# Recognition of a bacterial YbjN domain-containing protein by a minibinder

Target, the YbjN domain-containing protein: MSDMDLFDDISNPLDSVEEVLHGNEWVYDRPTDSEIIVQASSQRSHYRMTFLWQEEYGAMQFFCEMDEIIPKKRMDMAGRTLRKINERLWLGHFDLPAEARTPVFRYTCLFRGAQTSGIEHVEDIVEIAMAECERFHNVFALLATAPSLTDDIIDLVMTDHGGAA

Starting binder: SPSLDLDKFDLSNDEGAEEALREMQAYLRELAKEHPKYKKLFNEIIELLESAEENGFNRDRVAFYQRLIKRVVTRKIA

Modelled complex:
């Protein structure tokens, strides 16, 4: 057999992700071999999570989309606020794509192609992402829906969110 | 000088949470009279509280706004 067969034996980490999701009774769908979509809810919010396996790079991308849409007029303020939020994170970061204007927590794991076991990492990533989304939920809700909002109020609010990074 | 006391409200239900939000609004209105320099800031927070009340009550929001008001008092007028 040629050396090409070594790459055919690389385990897809999404198989382990699926086992974790099943064990935690989360609602998920796996539309492709390289993509898992998870729906999760709290009393305050609904989250859409995506696991995307990039076999070419040996990388798994994770996204957690929040249930808020930032008005176009608020995008510059939201960008300044994101900088302050991200300063406080110890893992991952929030992004705000210009087209969707939905805040998204992002994190990418590198598996170096040959190592795909990481069930504890998957559970940790999901828990961390949800915890950070919950922690900053009221900040994003203000950006999305407040009738008026200033950087001064954002700064006062962000004082309460010190610590975790 | 006015004070904010939310301990008398039962925050485990929506009626108590609604009463607490209204008490915060009344407190900020009194602060605005005593501290005209910060009237605009207090009125902005009052608008946020009014919007929170109109969009449904959430016990998490009471704690969030209570902490915000404490920070405003501490940093701006204390």
């Amino acid at each position: 057999m040629s050396d090409m067969d070594l790459f055919d034996d690389i385990s897809n980490p999404l198989d382990s992700v699926e086992e974790v999701l099943h064990g935690n009774e989360w609602v998920y769908d796996r539309p492709t071999d390289s993509e898992i979509i998870v729906q999760a809810s709290s009393q305050r919010s609904h989250y859409r999570m995506t696991f995307l396996w990039q076999e070419e790079y040996g990388a798994m991308q994770f996204f957690c989309e929040m249930d808020e849409i930032i008005p176009k007029k608020r995008m510059d303020m939201a960008g300044r606020t994101l900088r302050k939020i991200n300063e406080r994170l110890w893992l991952g970061h929030f992004d705000l794509p210009a087209e969707a204007r939905t805040p998204v927590f992002r994190y990418t794991c590198l598996f170096r192609g040959a190592q795909t076991s990481g069930i504890e990492h998957v559970e940790d990533i999901v828990e961390i992402a949800m915890a950070e989304c919950e922690r900053f939920h009221n900040v994003f809700a203000l950006l999305a829906t407040a009738p008026s909002l200033t950087d001064d109020i954002i700064d006062l609010v962000m004082t309460d969110h010190g610590g975790a990074a | 000088s006015p004070s904010l006391d939310l301990d008398k409200f039962d925050l485990s239900n929506d009626e108590g949470a609604e009463e607490a939000l209204r008490e915060m609004q009344a407190y900020l209105r009194e602060l605005a009279k005593e501290h005209p320099k910060y009237k605009k800031l207090f009125n902005e927070i009052i608008e946020l509280l009014e919007s929170a009340e109109e969009n449904g009550f959430n016990r998490d929001r009471v704690a969030f706004y209570q902490r915000l008001i404490k920070r405003v008092v501490t940093r701006k007028i204390a």

All complexes described here are modelled, and the binding outcomes drawn from them are predictions rather than measurements.

## 1. L41P

Given L41P, the model expects greatly diminished binding. In the starting design, our initial reference, binder Leu41 on helix 2 rests against target Ile153 and Leu156. The proline candidate has no reliable placement, probably because proline both shrinks this nonpolar contact and disrupts the helical backbone.

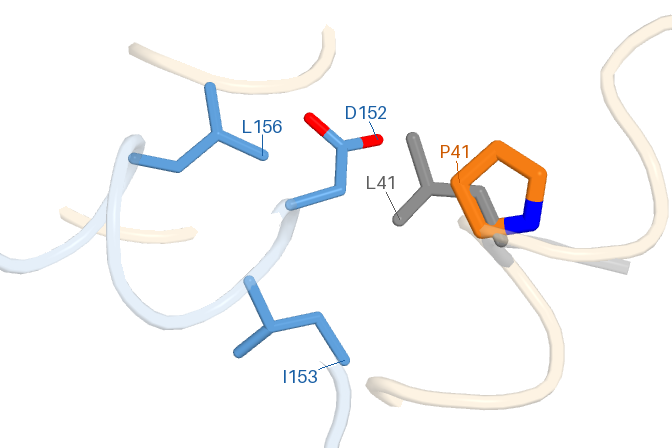
L41P overlaid on the reference pose near target Asp152, Ile153 and Leu156, with the old side chain gray, the new one orange and target residues blue. In every panel, a dashed line is a polar contact in that particular model; only those that persist from model to model count as bonds in the text.

## 2. L41A+R71K

Next to the reference, L41A+R71K is predicted to bind far worse. Alanine suits a helix but lacks leucine's reach. On helix 3, lysine replaces binder Arg71, which hydrogen-bonds to the backbone of target Leu156 and forms a salt bridge with Asp160. No convincing complex emerges, and either change could be responsible.

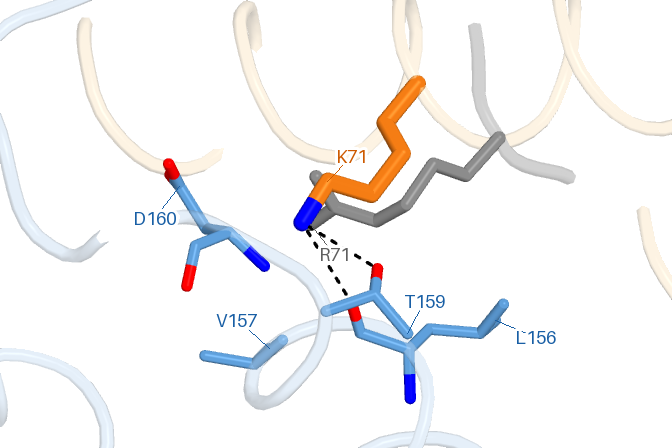
R71K beside target Leu156, Val157, Thr159 and Asp160.

## 3. R61K+F64H

Against the reference, R61K+F64H loses heavily on predicted binding. Both positions lie on helix 3, where binder Arg61 only grazes target Asn138, while Phe64 lies against Asn138, Leu142 and Val157. The candidate cannot be docked with confidence. A smaller, more polar ring on this largely nonpolar patch is the likelier cause, though it is not tested alone.

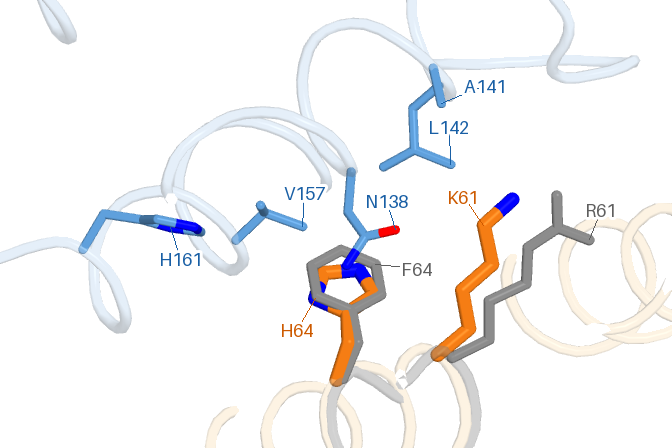
R61K+F64H overlaid on the reference pose near target Asn138, Leu142 and Val157.

## 4. L48P+K76Y

Relative to the reference, L48P+K76Y is expected to bind much worse, and its position on the target is uncertain. In the reference, binder Leu48 meets target Leu142, Ala146 and Ile153, and Lys76 pairs with Asp152. Proline may distort helix 2, but tyrosine also removes a charge pair, so the effects are entangled.

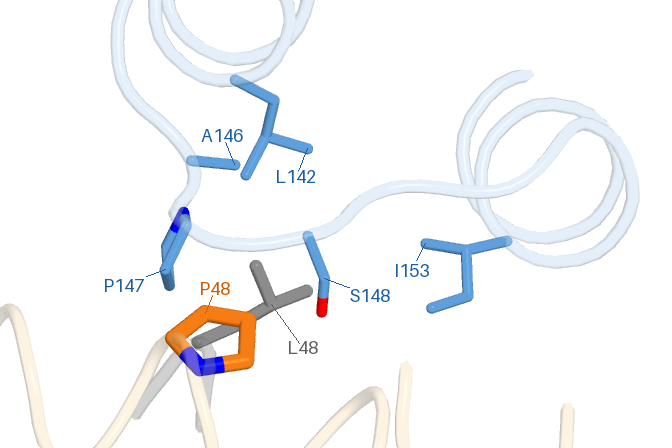
L48P overlaid on the reference pose near target Leu142, Ala146 and Ile153.

## 5. V72A+K76Y

In the model, V72A+K76Y seems to help binding, and it becomes the reference. On helix 3, binder Ala72 brushes target Leu156 as valine did, while Tyr76 trades the Asp152 salt bridge for packing on Leu156. Covering that leucine with a ring may explain the gain, although neither change is isolated. Tyrosine's acceptance here also points to proline as the trouble in candidate 4.

Elsewhere, binder Glu44 gains a hydrogen bond to target Thr150, Ile45 takes over from Leu48 against Ile153, and Arg71 exchanges its salt bridge for a hydrogen bond to the Val157 backbone.

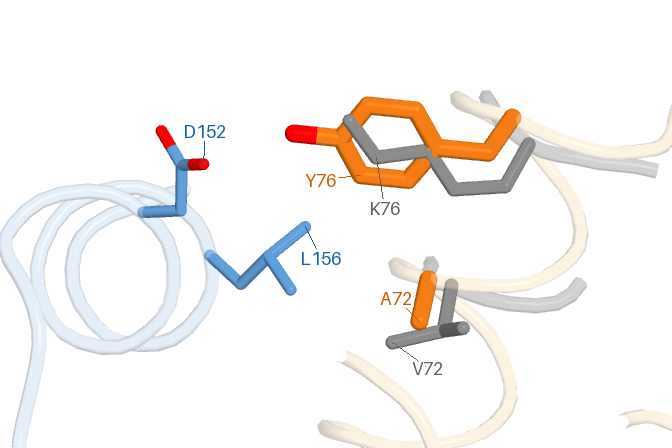
V72A+K76Y beside target Asp152 and Leu156.

## 6. I45E+R71F

The predicted affinity of I45E+R71F comes out far behind the reference, with no dependable pose. Glutamate puts a charge on helix 2 where binder Ile45 covers target Ile153. Phenylalanine cannot supply the hydrogen bonds that binder Arg71 makes to the backbone of target Leu156, Val157 and Thr159. Either mismatch could account for the loss.

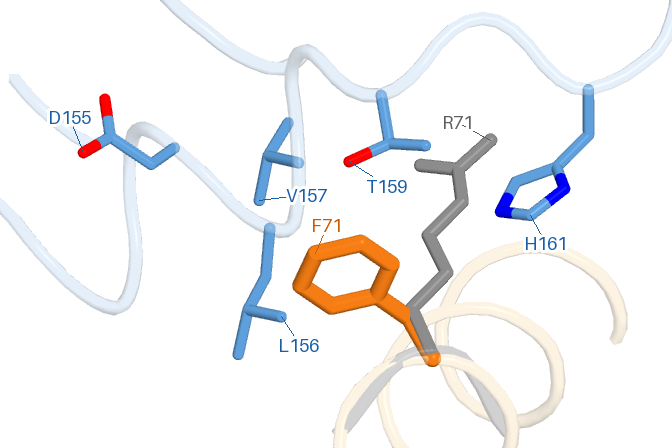
R71F overlaid on the reference pose near target Leu156, Val157 and Thr159.

## 7. R71K

With R71K alone, the model expects essentially unaltered binding, and the reference stays. Binder Lys71 loses the hydrogen bond to target Thr159 but keeps those to the Leu156 and Val157 backbone, and still packs against Leu156 and Thr159. Either long, positive donor appears adequate, which suggests that L41A drove the loss in candidate 2.

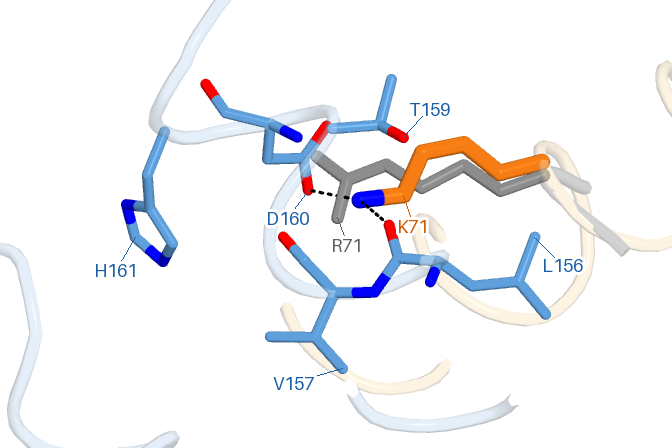
R71K beside target Leu156, Val157, Thr159 and Asp160.

## 8. E44V

The E44V candidate is predicted to bind better than the reference and replaces it. On helix 2, binder Val44 gives up glutamate's hydrogen bond to target Thr150 and settles against Ser148 and Ile153. Nonpolar cover seems worth more here than that bond, and removing a negative charge may also suit this acidic target. Meanwhile, binder Arg71 regains its salt bridge with target Asp160 and releases the Thr159 backbone.

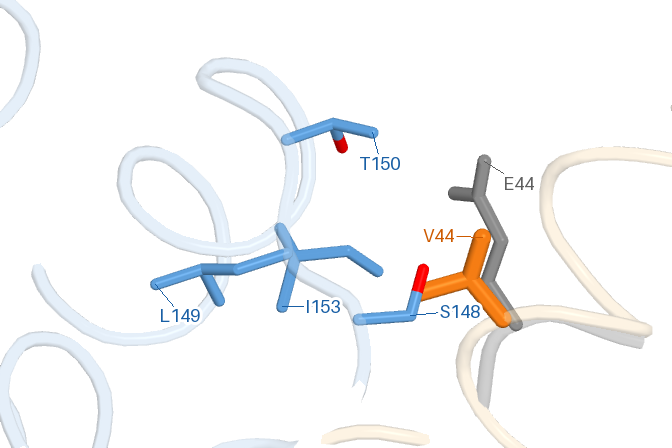
E44V beside target Ser148, Thr150 and Ile153.

## 9. E47S+A72W

On computed binding, E47S+A72W loses to the reference by a wide margin, and the model finds no trustworthy arrangement. Binder Glu47 on helix 2 only skims target Pro147 and Ser148, as Ala72 does Leu156. Such light contact need not mean spare room: tryptophan may crowd the interface, although a cost from serine cannot be excluded.

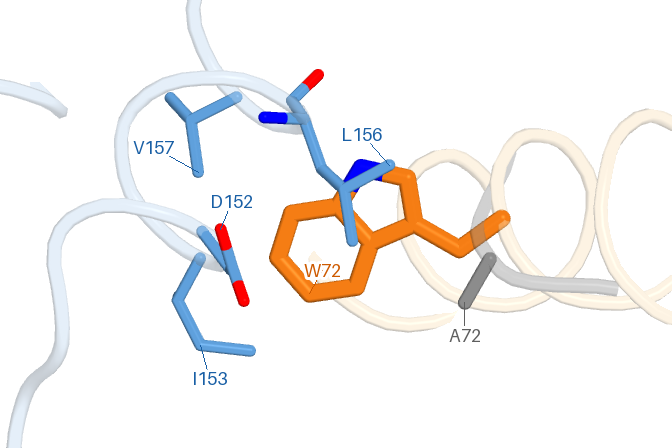
A72W overlaid on the reference pose near target Ile153, Leu156 and Val157.

## 10. S51M+L68M

Relative to the reference, S51M+L68M is predicted to bind worse. Binder Met51 on helix 2 meets target Pro147 as serine did. On helix 3, Met68 extends leucine's contact with target Leu156 to Ile153 and Val157. However, binder Leu48 leaves target Pro147, Arg75 leaves Leu156, and Arg71 loses its bond to Val157. The longer side chains may gain contact at their neighbors' expense.

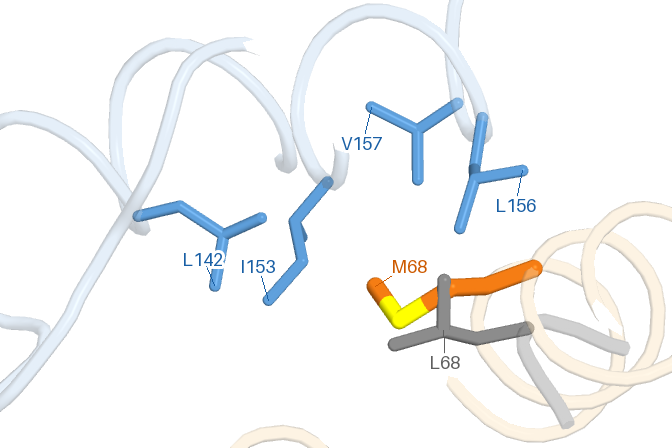
L68M beside target Leu142, Ile153, Leu156 and Val157.

## 11. L48N+R71K

L48N+R71K seems to improve modelled binding and is carried forward as the reference. Binder Asn48 gives up leucine's contacts with target Leu142 and Ala146, stays against Pro147, and hydrogen-bonds to the Ser148 backbone. Binder Lys71 retains the bonds to the Leu156 and Val157 backbone but loses the Asp160 salt bridge.

Since R71K was neutral earlier, asparagine is the likelier contributor, its amide satisfying a polar group in the target loop. That earlier comparison used a different reference, so the attribution is tentative.

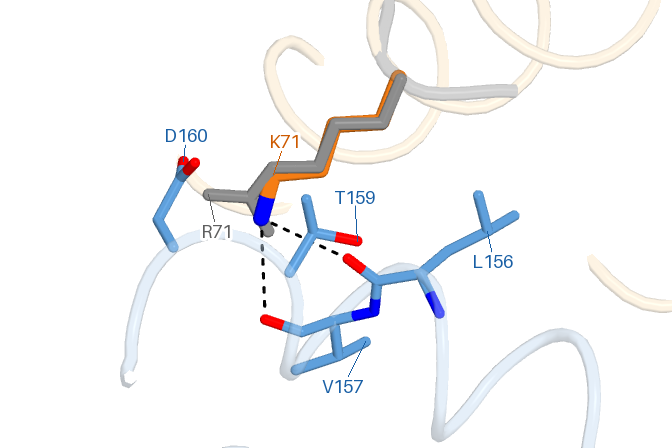
R71K beside target Leu156, Val157, Thr159 and Asp160.

## 12. R75K

The computed affinity of R75K comes out about even with the reference, which is retained. At binder position 75 on helix 3, both residues lie against target Leu156. The contact presumably needs only the hydrocarbon stem they share.

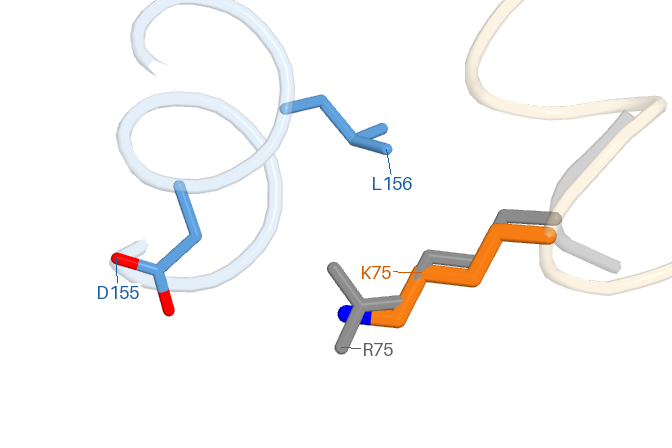
R75K beside target Asp155 and Leu156.

## 13. S51F+R75K

Given S51F+R75K, the model expects little difference in binding, so neither change is kept. Binder Lys75 again touches target Leu156, and Phe51 meets Pro147 as serine does, finding no new partner. Position 51 appears to tolerate bulk without profiting from it, casting some suspicion on Met68 in candidate 10.

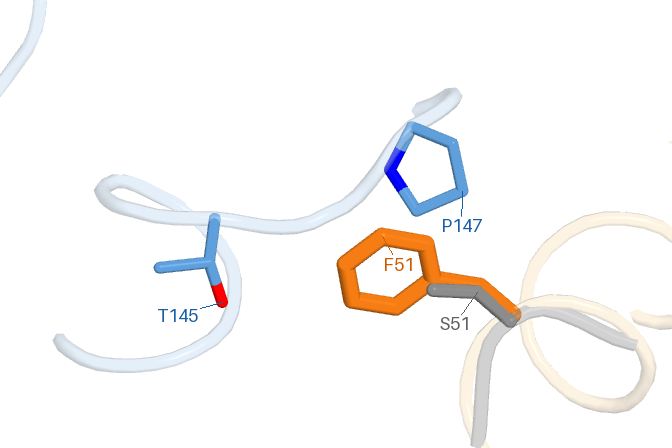
S51F beside target Thr145 and Pro147.

## 14. N13T+Q66E

N13T+Q66E is predicted to bind about as well as the reference, which stands. Binder position 13 lies in a loop and position 66 on helix 3. Neither makes persistent contact with the target before or after, which plausibly explains the indifference.

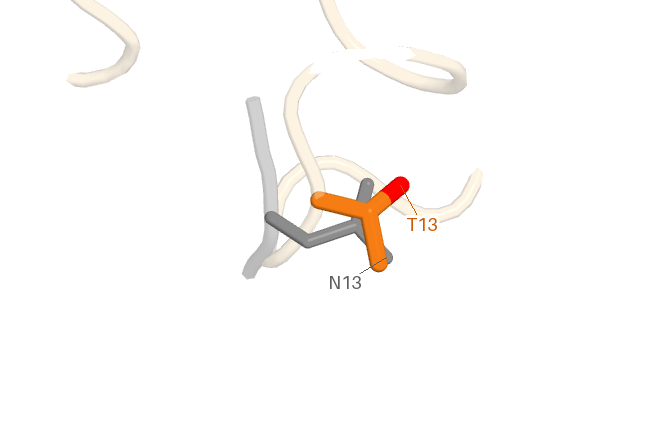
N13T, with no target residue close enough to be drawn.

## 15. A72N

Against the reference, A72N loses badly on predicted binding and is set aside. Where alanine only brushed target Leu156, binder Asn72 presses against it and hydrogen-bonds to its backbone. But the pose shifts: despite new contacts elsewhere, binder Glu47 loses its hydrogen bond to target Ser148, and Asn48 leaves Pro147. The local gain apparently costs the fit along the target loop.

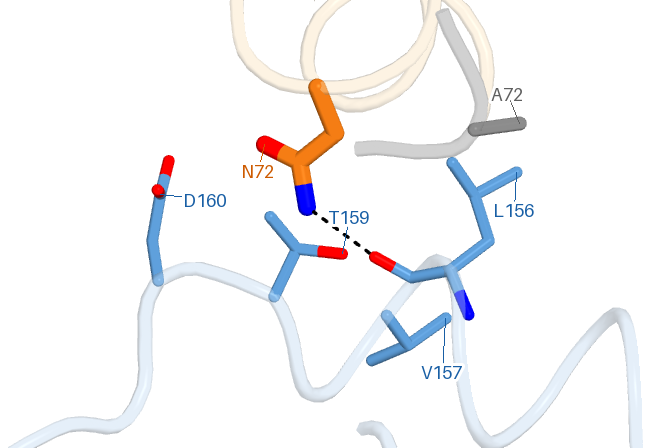
A72N beside target Leu156, Val157, Thr159 and Asp160, with the previous binder overlaid on the new pose.

## What the target favors

The best design is candidate 11, carrying E44V+L48N+R71K+V72A+K76Y. Its interface is modelled with confidence, and it is predicted to bind far better than the starting design.

Final binder: SPSLDLDKFDLSNDEGAEEALREMQAYLRELAKEHPKYKKLFNVIIENLESAEENGFNRDRVAFYQRLIKKAVTRYIA

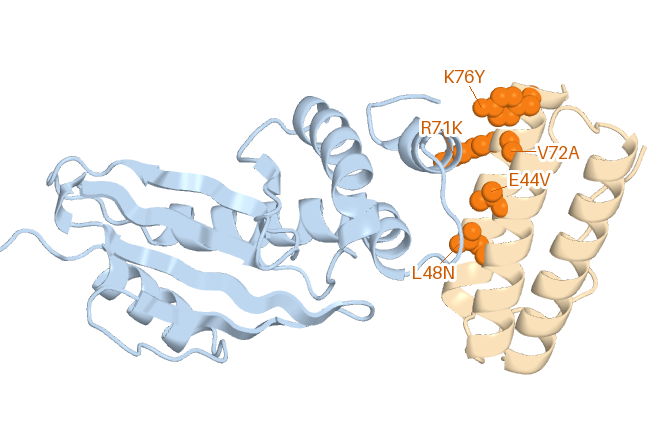
The final complex, with the target pale blue, the binder pale orange and side chains that differ from the start as orange spheres.

The predictions favor nonpolar cover for the target's helical surface. Binder Leu41 and Ile45 meet target Ile153, Phe64 lies over Leu142 and Val157, and Leu68, Tyr76 and the stem of Arg75 gather around Leu156. Beside the target loop, position 44 prefers valine to glutamate.

The favored polar contacts sit alongside this patch. Binder Glu47 and Asn48 hydrogen-bond to target Ser148, and lysine or arginine at 71 reaches the Leu156 and Val157 backbone. The starting salt bridges to Asp152 and Asp160 appear dispensable, and binder positions 13, 51, 66 and 75 allow some latitude.

The predictions argue against proline in helix 2, shortening Leu41 and enlarging Ala72. With less certainty, since these changes came in pairs, they also discourage polar replacements at 45 and 64, methionine at 68 and a side chain unable to donate hydrogen bonds at 71.